A minibinder for the molybdopterin synthase sulfur carrier subunit

Near the end of our target's chain, just past a strand, an isoleucine sat in a loop and offered a hydrophobic side chain to a partner. That target was the molybdopterin synthase sulfur carrier subunit from Chloroflexota, and the partner was a 92-residue minibinder.

The target sequence: MPTLFIPIEMRKLTNGAKSIEVAGITLRDAVSELNGLFPGIQDEIFSGTRIRPGLAAVIDGEQTVEGPRAKLKINSEVHFLKPISGGC

The starting binder: SIWTLNVYDKDGNLLETLTVEPKKYDVLPRDKEIDITVYLNKKGPLFIDIPPGEVEVIQKGNRIDAIMKDPKSKTAQRIVKLIKEVLLKAAQ

Predicted starting complex, target first:
């Protein structure tokens, strides 16, 4: 099962859980299952049909360009991270 | 391109400088003990998942400034160490 790593800011929604194993062959399906376990967390990750602005989804060490349609492997690790901005 | 990390205390004293030239990107080191993550993207932005209040991280192009509220804090030290690690791994 893919593993979703919960960013520190969102762990209040997962009761402190740092990572959750979910089913899903796409990022959208995995986040939908996560939201079923912890209602409200999907809105912290997605805005409509896209990953929320200001959030990066990194799948197996590479930031997705496909967004929620990105495919997951059975052992995929997904991290959600925020960009550091300044000076631009 | 040359990247620079400057580490400061809260009073603005420069504690450390690291200069590297990345040869690869998509580098995602983690500190599993305190569960923090840093990611260097293909296009150069640094992405983070770190607890608030210990280290302020600012990126201006290829310059990264890390301001430690308390340089003796183990959490702050580990955050800075992980930022150094992402840059050093990118330069390998």
């Amino acid at each position: 099962m893919p593993t979703l790593f919960i960013p520190i800011e969102m762990r209040k929604l997962t009761n402190g859980a740092k990572s959750i194993e979910v089913a899903g062959i796409t990022l959208r399906d995995a986040v939908s299952e996560l939201n079923g376990l912890f209602p409200g967390i999907q809105d912290e990750i997605f805005s409509g049909t896209r990953i929320r602005p200001g959030l990066a989804a990194v799948i197996d060490g590479e930031q997705t360009v496909e967004g929620p349609r990105a495919k997951l492997k059975i052992n995929s690790e997904v991290h959600f991270l925020k960009p550091i901005s300044g000076g631009c | 391109s040359i990247w620079t990390l400057n580490v400061y205390d809260k009073d603005g004293n420069l504690l450390e400088t690291l200069t590297v030239e990345p040869k690869k990107y998509d580098v995602l080191p983690r500190d599993k003990e305190i569960d923090i993550t840093v990611y260097l993207n293909k296009k150069g932005p640094l992405f983070i998942d770190i607890p608030p209040g210990e280290v302020e991280v600012i990126q201006k192009g290829n310059r990264i400034d890390a301001i430690m509220k308390d340089p003796k804090s183990k959490t702050a030290q580990r955050i800075v160490k992980l930022i150094k690690e992402v840059l050093l791994k990118a330069a390998q």

Every structure and outcome here was computed, and none was confirmed by experiment.

At the outset, the binder's strands lay against target Val58, His79 and Leu81. To one side, the binder met target Ile8 and Arg11, and to the other it made backbone hydrogen bonds with target Lys82 and that isoleucine, Ile84. Each round began from the best design so far, the working design, and was compared with it.

Round 1. With T37V, the modelled complex seemed about as tightly bound. On the binder's fourth strand, Thr37 had rested against target Leu81, and the similarly shaped valine touched both Leu81 and His79. Binder Asp35 gained a salt bridge to target Lys18, while binder Arg30 left His79. The threonine hydroxyl appeared dispensable, but the substitution was not kept.

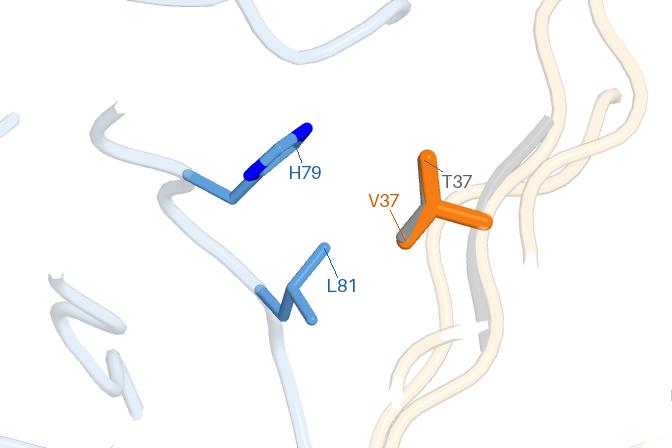
T37V beside target His79 and Leu81, with the old side chain gray, the new one orange and target residues blue. Throughout, dashed lines are the polar contacts of just the one model drawn; some don't hold up in repeat predictions, and the text doesn't count them.

Round 2. Following L28F, the binder was predicted to bind far more weakly. Leu28, on its third strand, had nestled against target Val58 and His79. The variant could not be placed reliably on the target, perhaps because a rigid ring fitted that spot poorly.

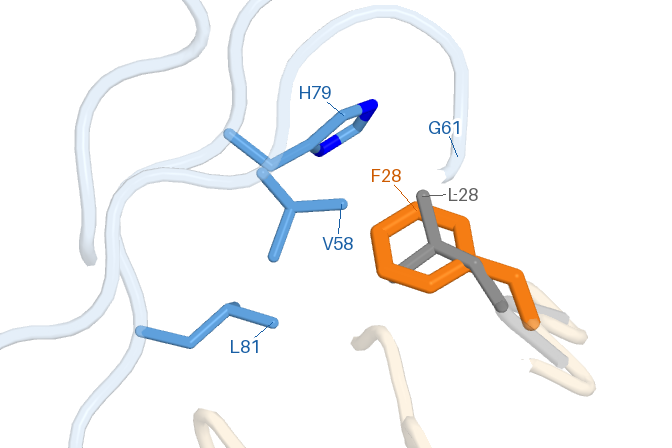
L28F with target Val58, Gly61, His79 and Leu81.

Round 3. For the P51L variant, predicted affinity fell sharply. Pro51, in a binder loop, had leaned on target Ile8, and with leucine the binding arrangement became uncertain. Leucine is hydrophobic too, so proline's compact shape or its restraint of the backbone may have mattered.

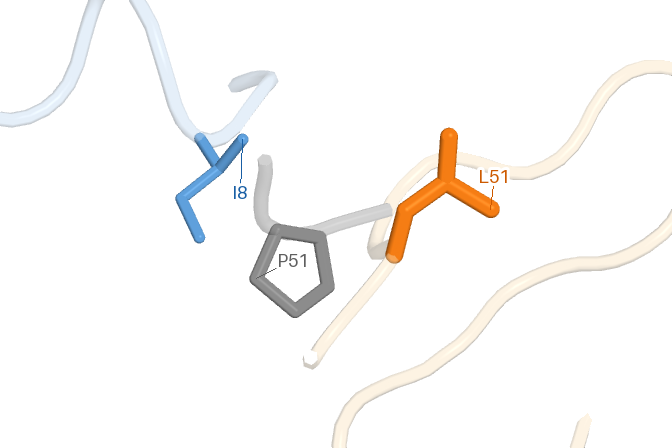
P51L beside target Ile8.

Round 4. There was reason to expect that L28K made binding much weaker. No dependable complex emerged. Lysine plausibly brought a charge to where the binder's leucine had covered target Val58 and His79, and burying a charge is costly.

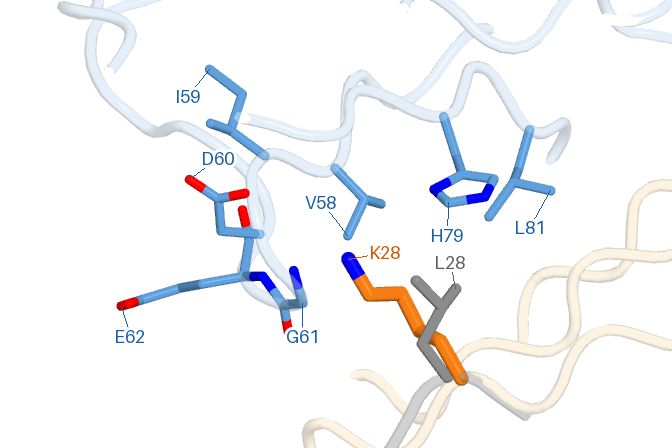
L28K laid onto the earlier design's pose, near target Val58, Glu62, His79 and Leu81.

Round 5. For L28V, the prediction was greatly weakened binding. Its placement was also unresolved, though valine may have been too short to span target Val58 and His79. With larger, charged and smaller replacements all faring badly, binder position 28 seemed to need leucine's particular shape.

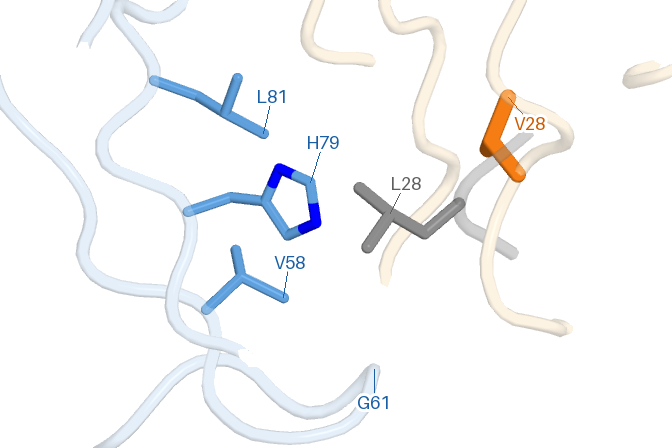
L28V with target Val58, Gly61, His79 and Leu81.

Round 6. With D49R, the modelled complex seemed far more loosely bound. Asp49, on the binder's fifth strand, had touched target Pro7 and Ile8 and hydrogen-bonded to the Ile8 backbone. The variant's contacts could not be trusted, but arginine's long, positive side chain cannot accept a hydrogen bond as aspartate does.

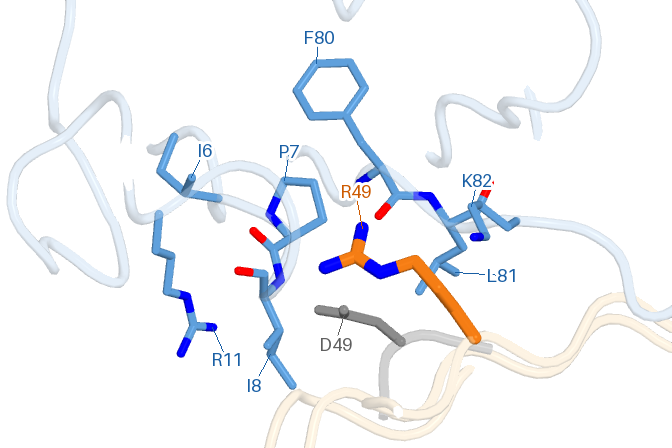
D49R laid onto the earlier design's pose, near target Pro7, Ile8 and Arg11.

Round 7. Following D35R, the binder was expected to bind much more weakly. Asp35, on its fourth strand, had formed a salt bridge with target Arg11 and lain against target Lys18. No clear binding mode remained, and I would suspect repulsion from those positive neighbours.

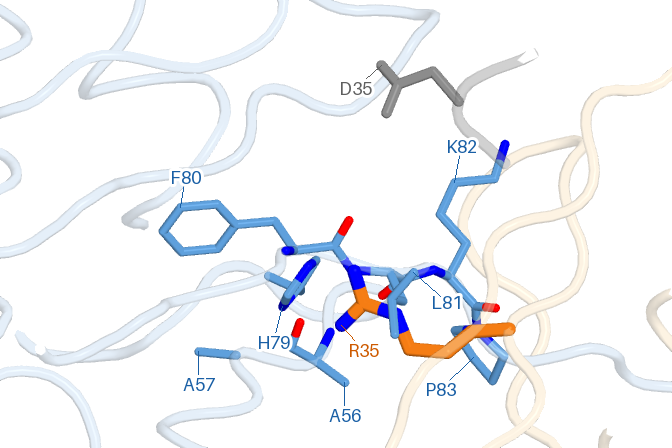
D35R laid onto the earlier design's pose, with target residues including Ala56, His79 and Leu81.

Round 8. For the D49E variant, computed affinity dropped steeply. Glutamate kept the charge and added only a methylene group, yet the binder's position became uncertain. Charge alone seemed insufficient, and the bond to the target's Ile8 backbone probably depended on aspartate's shorter reach.

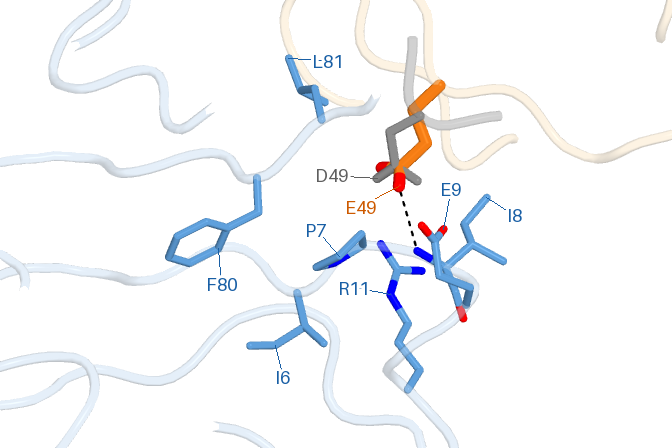
D49E near target Pro7, Ile8, Glu9 and Arg11.

Round 9. There was reason to expect that F47W with D49E made binding far weaker. Phe47, on the binder's fifth strand, had sat among target Ala56, Leu81, Lys82 and Pro83, and the variant gave no credible complex. Since D49E had been so damaging alone, this said little about tryptophan.

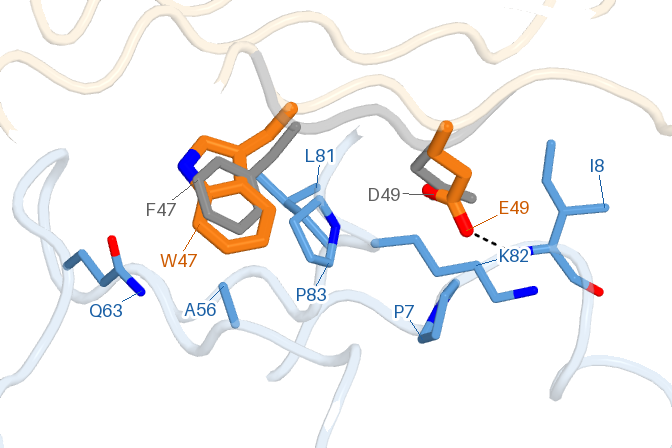
F47W and D49E with target Pro7, Ile8, Ala56, Leu81 and Pro83.

Round 10. For D35Y, the computed verdict was much weaker binding. The variant found no settled position on the target. Like arginine before it, tyrosine lacked the negative charge that had paired with target Arg11, which suggested that the salt bridge mattered.

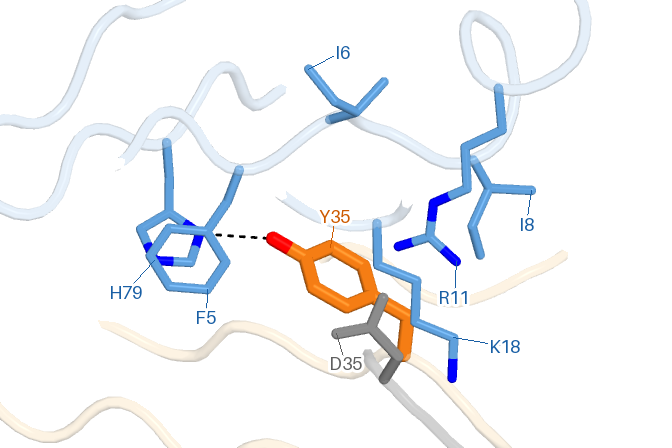
D35Y near target Ile8, Arg11 and Lys18.

Round 11. With Y39L, the modelled complex seemed more loosely bound. Tyr39, on the binder's fourth strand, had covered target Val58, Gln63 and Leu81 and hydrogen-bonded to the Gln63 backbone. Leucine kept the hydrophobic contacts but let go of Gln63. Changes elsewhere, including binder Phe47 reaching that glutamine, apparently did not compensate.

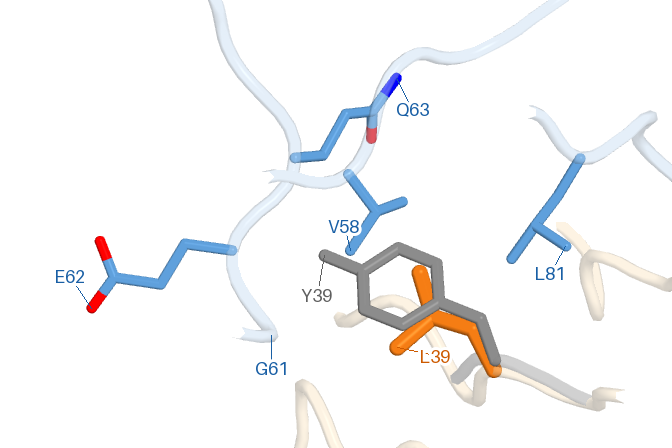
Y39L with target Val58, Gln63 and Leu81.

Round 12. Following P51Y, the binder was predicted to hold the target far more weakly. As with leucine, replacing the proline beside target Ile8 left the complex ill defined. That binder loop seemed intolerant of either extra bulk or a freer backbone.

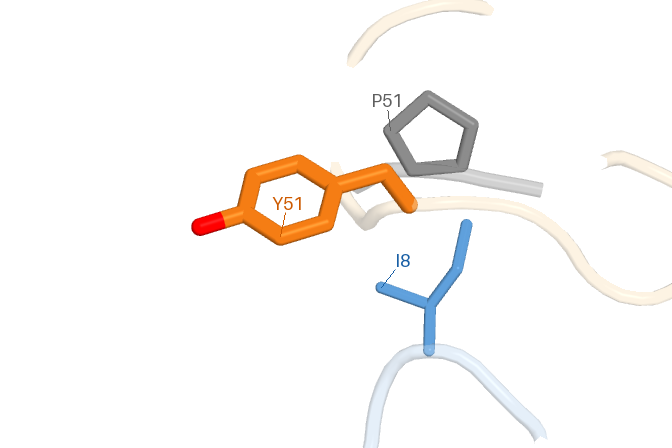
P51Y beside target Ile8.

Round 13. For the F47D variant, expected affinity fell a long way. The binder could no longer be positioned with confidence. Aspartate presumably left a gap, and put a charge, where the ring had met the nonpolar side chains of target Ala56, Leu81 and Pro83. The starting binder was still the working design.

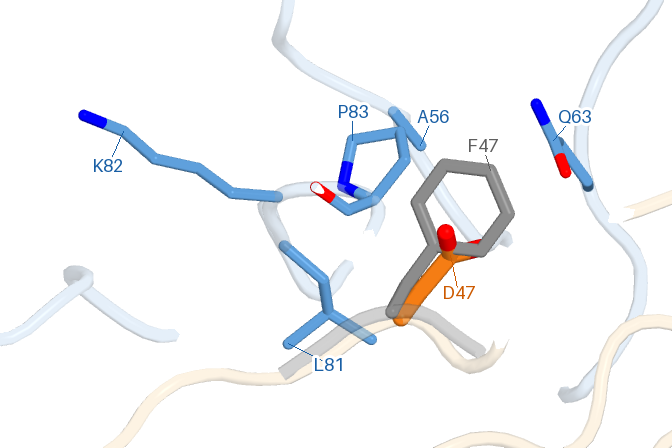
F47D with target Ala56, Leu81, Lys82 and Pro83.

Round 14. There was reason to expect that P29L with I50K made binding stronger. Binder position 29, on the third strand, had no lasting contact with the target before or after, and loop position 50 only grazed target Ile8 either way. Binder Arg30 lost its contact with target His79. These contacts did not explain the gain, and neither substitution could be credited alone. Both entered the working design.

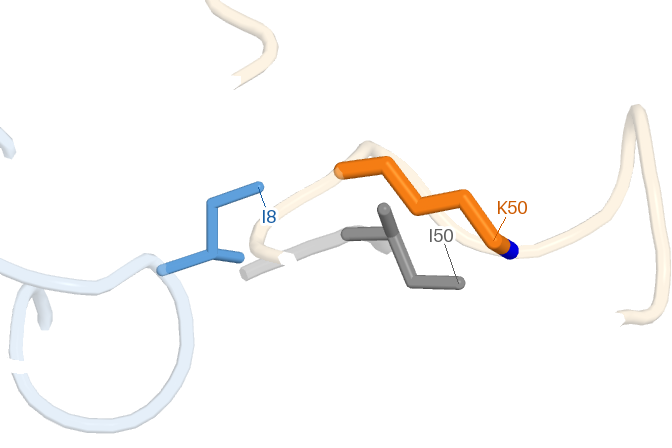
I50K beside target Ile8.

Round 15. For V57L, the prediction was greatly improved binding. On the binder's sixth strand, leucine kept valine's contact with target Ile84 and added a backbone hydrogen bond to target Ser85. Binder Gln59 also paired its backbone with that of Ser85, while binder Pro45 and Ile64 met target Pro83 and Ile84, respectively. The longer side chain may have seated the target's tail better. V57L was carried forward.

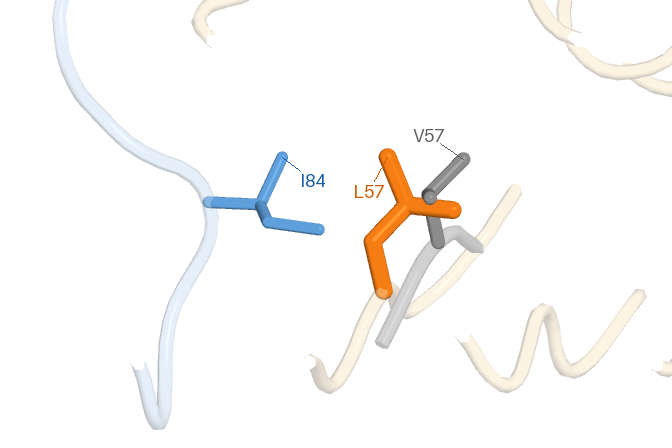
V57L beside target Ile84.

Round 16. With I36T, the modelled complex seemed more tightly bound. Neither residue at this position on the binder's fourth strand engaged the target consistently. Binder Asp26 and Asp35 gained contacts with target Glu62 and Ile8, respectively, while binder Ile48 and Ile64 drew away from target Ile84. The effect was presumably indirect, with no clear cause in the contacts. I36T joined the working design.

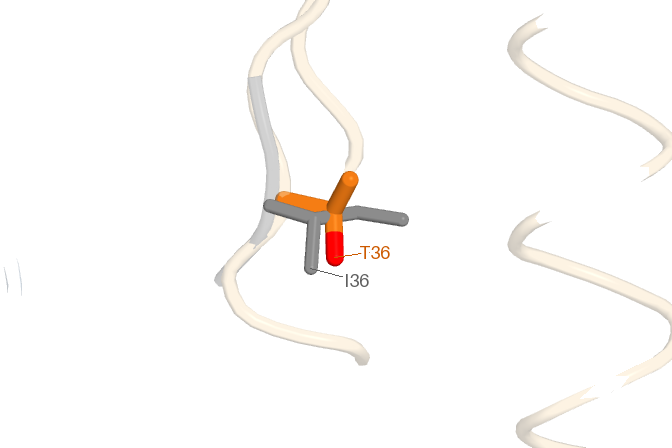
I36T, with no target residue close enough to be drawn.

Round 17. Following L46I and D49R, the binder was predicted to bind far more weakly. In a binder loop, Ile46 preserved leucine's contact and backbone hydrogen bond with target Ile84. Binder Arg49 gained a hydrogen bond to target His79, but lost target Pro7 and the bond to the Ile8 backbone, and brought its positive charge near target Arg11. Given round 6, arginine was the likelier cause.

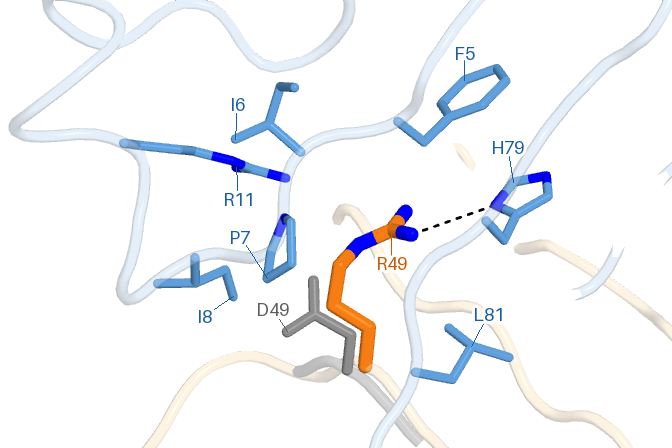
D49R with target Pro7, Ile8, Arg11 and His79.

Round 18. For the variant with D35F and D49W, computed affinity fell heavily. Bulky aromatics replaced the binder aspartates that had held target Arg11 and the Ile8 backbone, and no reliable arrangement remained. Losing those polar bonds was a plausible reason, though the two effects could not be separated.

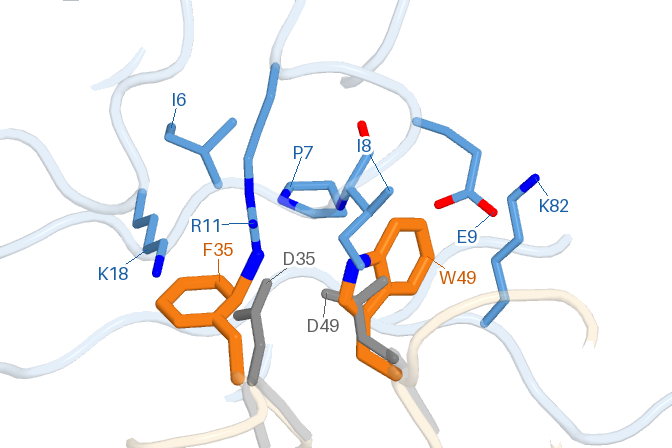
D35F and D49W near target Pro7, Ile8, Arg11 and Lys18.

Round 19. There was reason to expect that K50I with L57D made binding much weaker. Binder position 50, back to isoleucine, still only brushed target Ile8. Binder Asp57 hardly reached target Ile84, binder Leu46 lost both its contact and its backbone bond there, and binder Asp35 left Ile8. A charge beside Ile84 probably loosened the tail, although the reversal at 50 may have contributed. Neither substitution was kept.

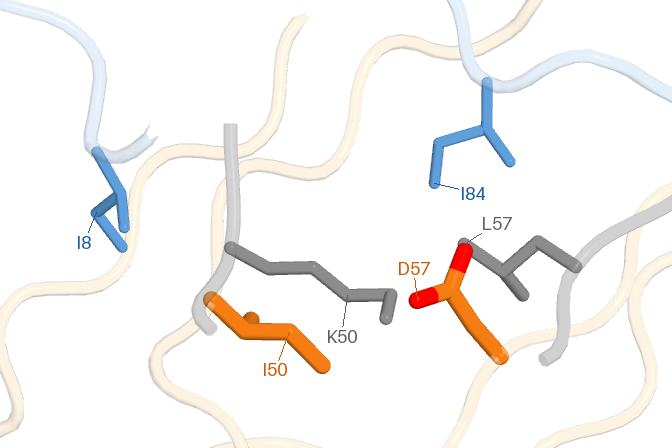
K50I and L57D with target Ile8 and Ile84.

The best design was therefore the one from round 16. It carried P29L, I36T, I50K and V57L, had a confidently modelled interface, and was predicted to bind far better than the start.

Its sequence: SIWTLNVYDKDGNLLETLTVEPKKYDVLLRDKEIDTTVYLNKKGPLFIDKPPGEVELIQKGNRIDAIMKDPKSKTAQRIVKLIKEVLLKAAQ

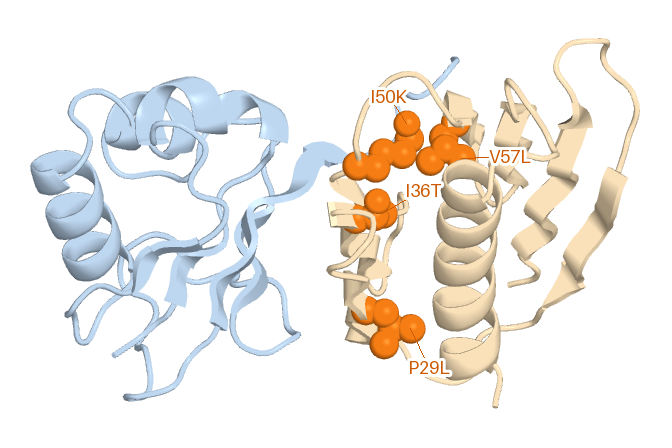
The final complex, with the target pale blue, the binder pale orange and side chains that differ from the start as orange spheres.

So what did this target want? In the middle, the predictions favored closely fitted hydrophobic side chains: binder Leu28 against target Val58 and His79, and binder Phe47 against target Ala56, Leu81 and Pro83. Binder position 39 did better with a tyrosine that could reach the target's Gln63 backbone, while position 37 accepted threonine or valine.

Around target Ile8 and Arg11, they favored aspartates at binder positions 35 and 49 and proline at 51. At the target's tail, they favored binder Leu57 against Ile84, with backbone pairing from binder residues 46, 48 and 59. Thr36 and the pairing of Leu29 with Lys50 also helped the binder, despite little or no direct contact. The changes to avoid, by these predictions, were charges at the hydrophobic contacts, positive or bulky residues facing target Arg11, loss of the binder's Pro51, and even small changes of side-chain length at binder positions 28 and 49.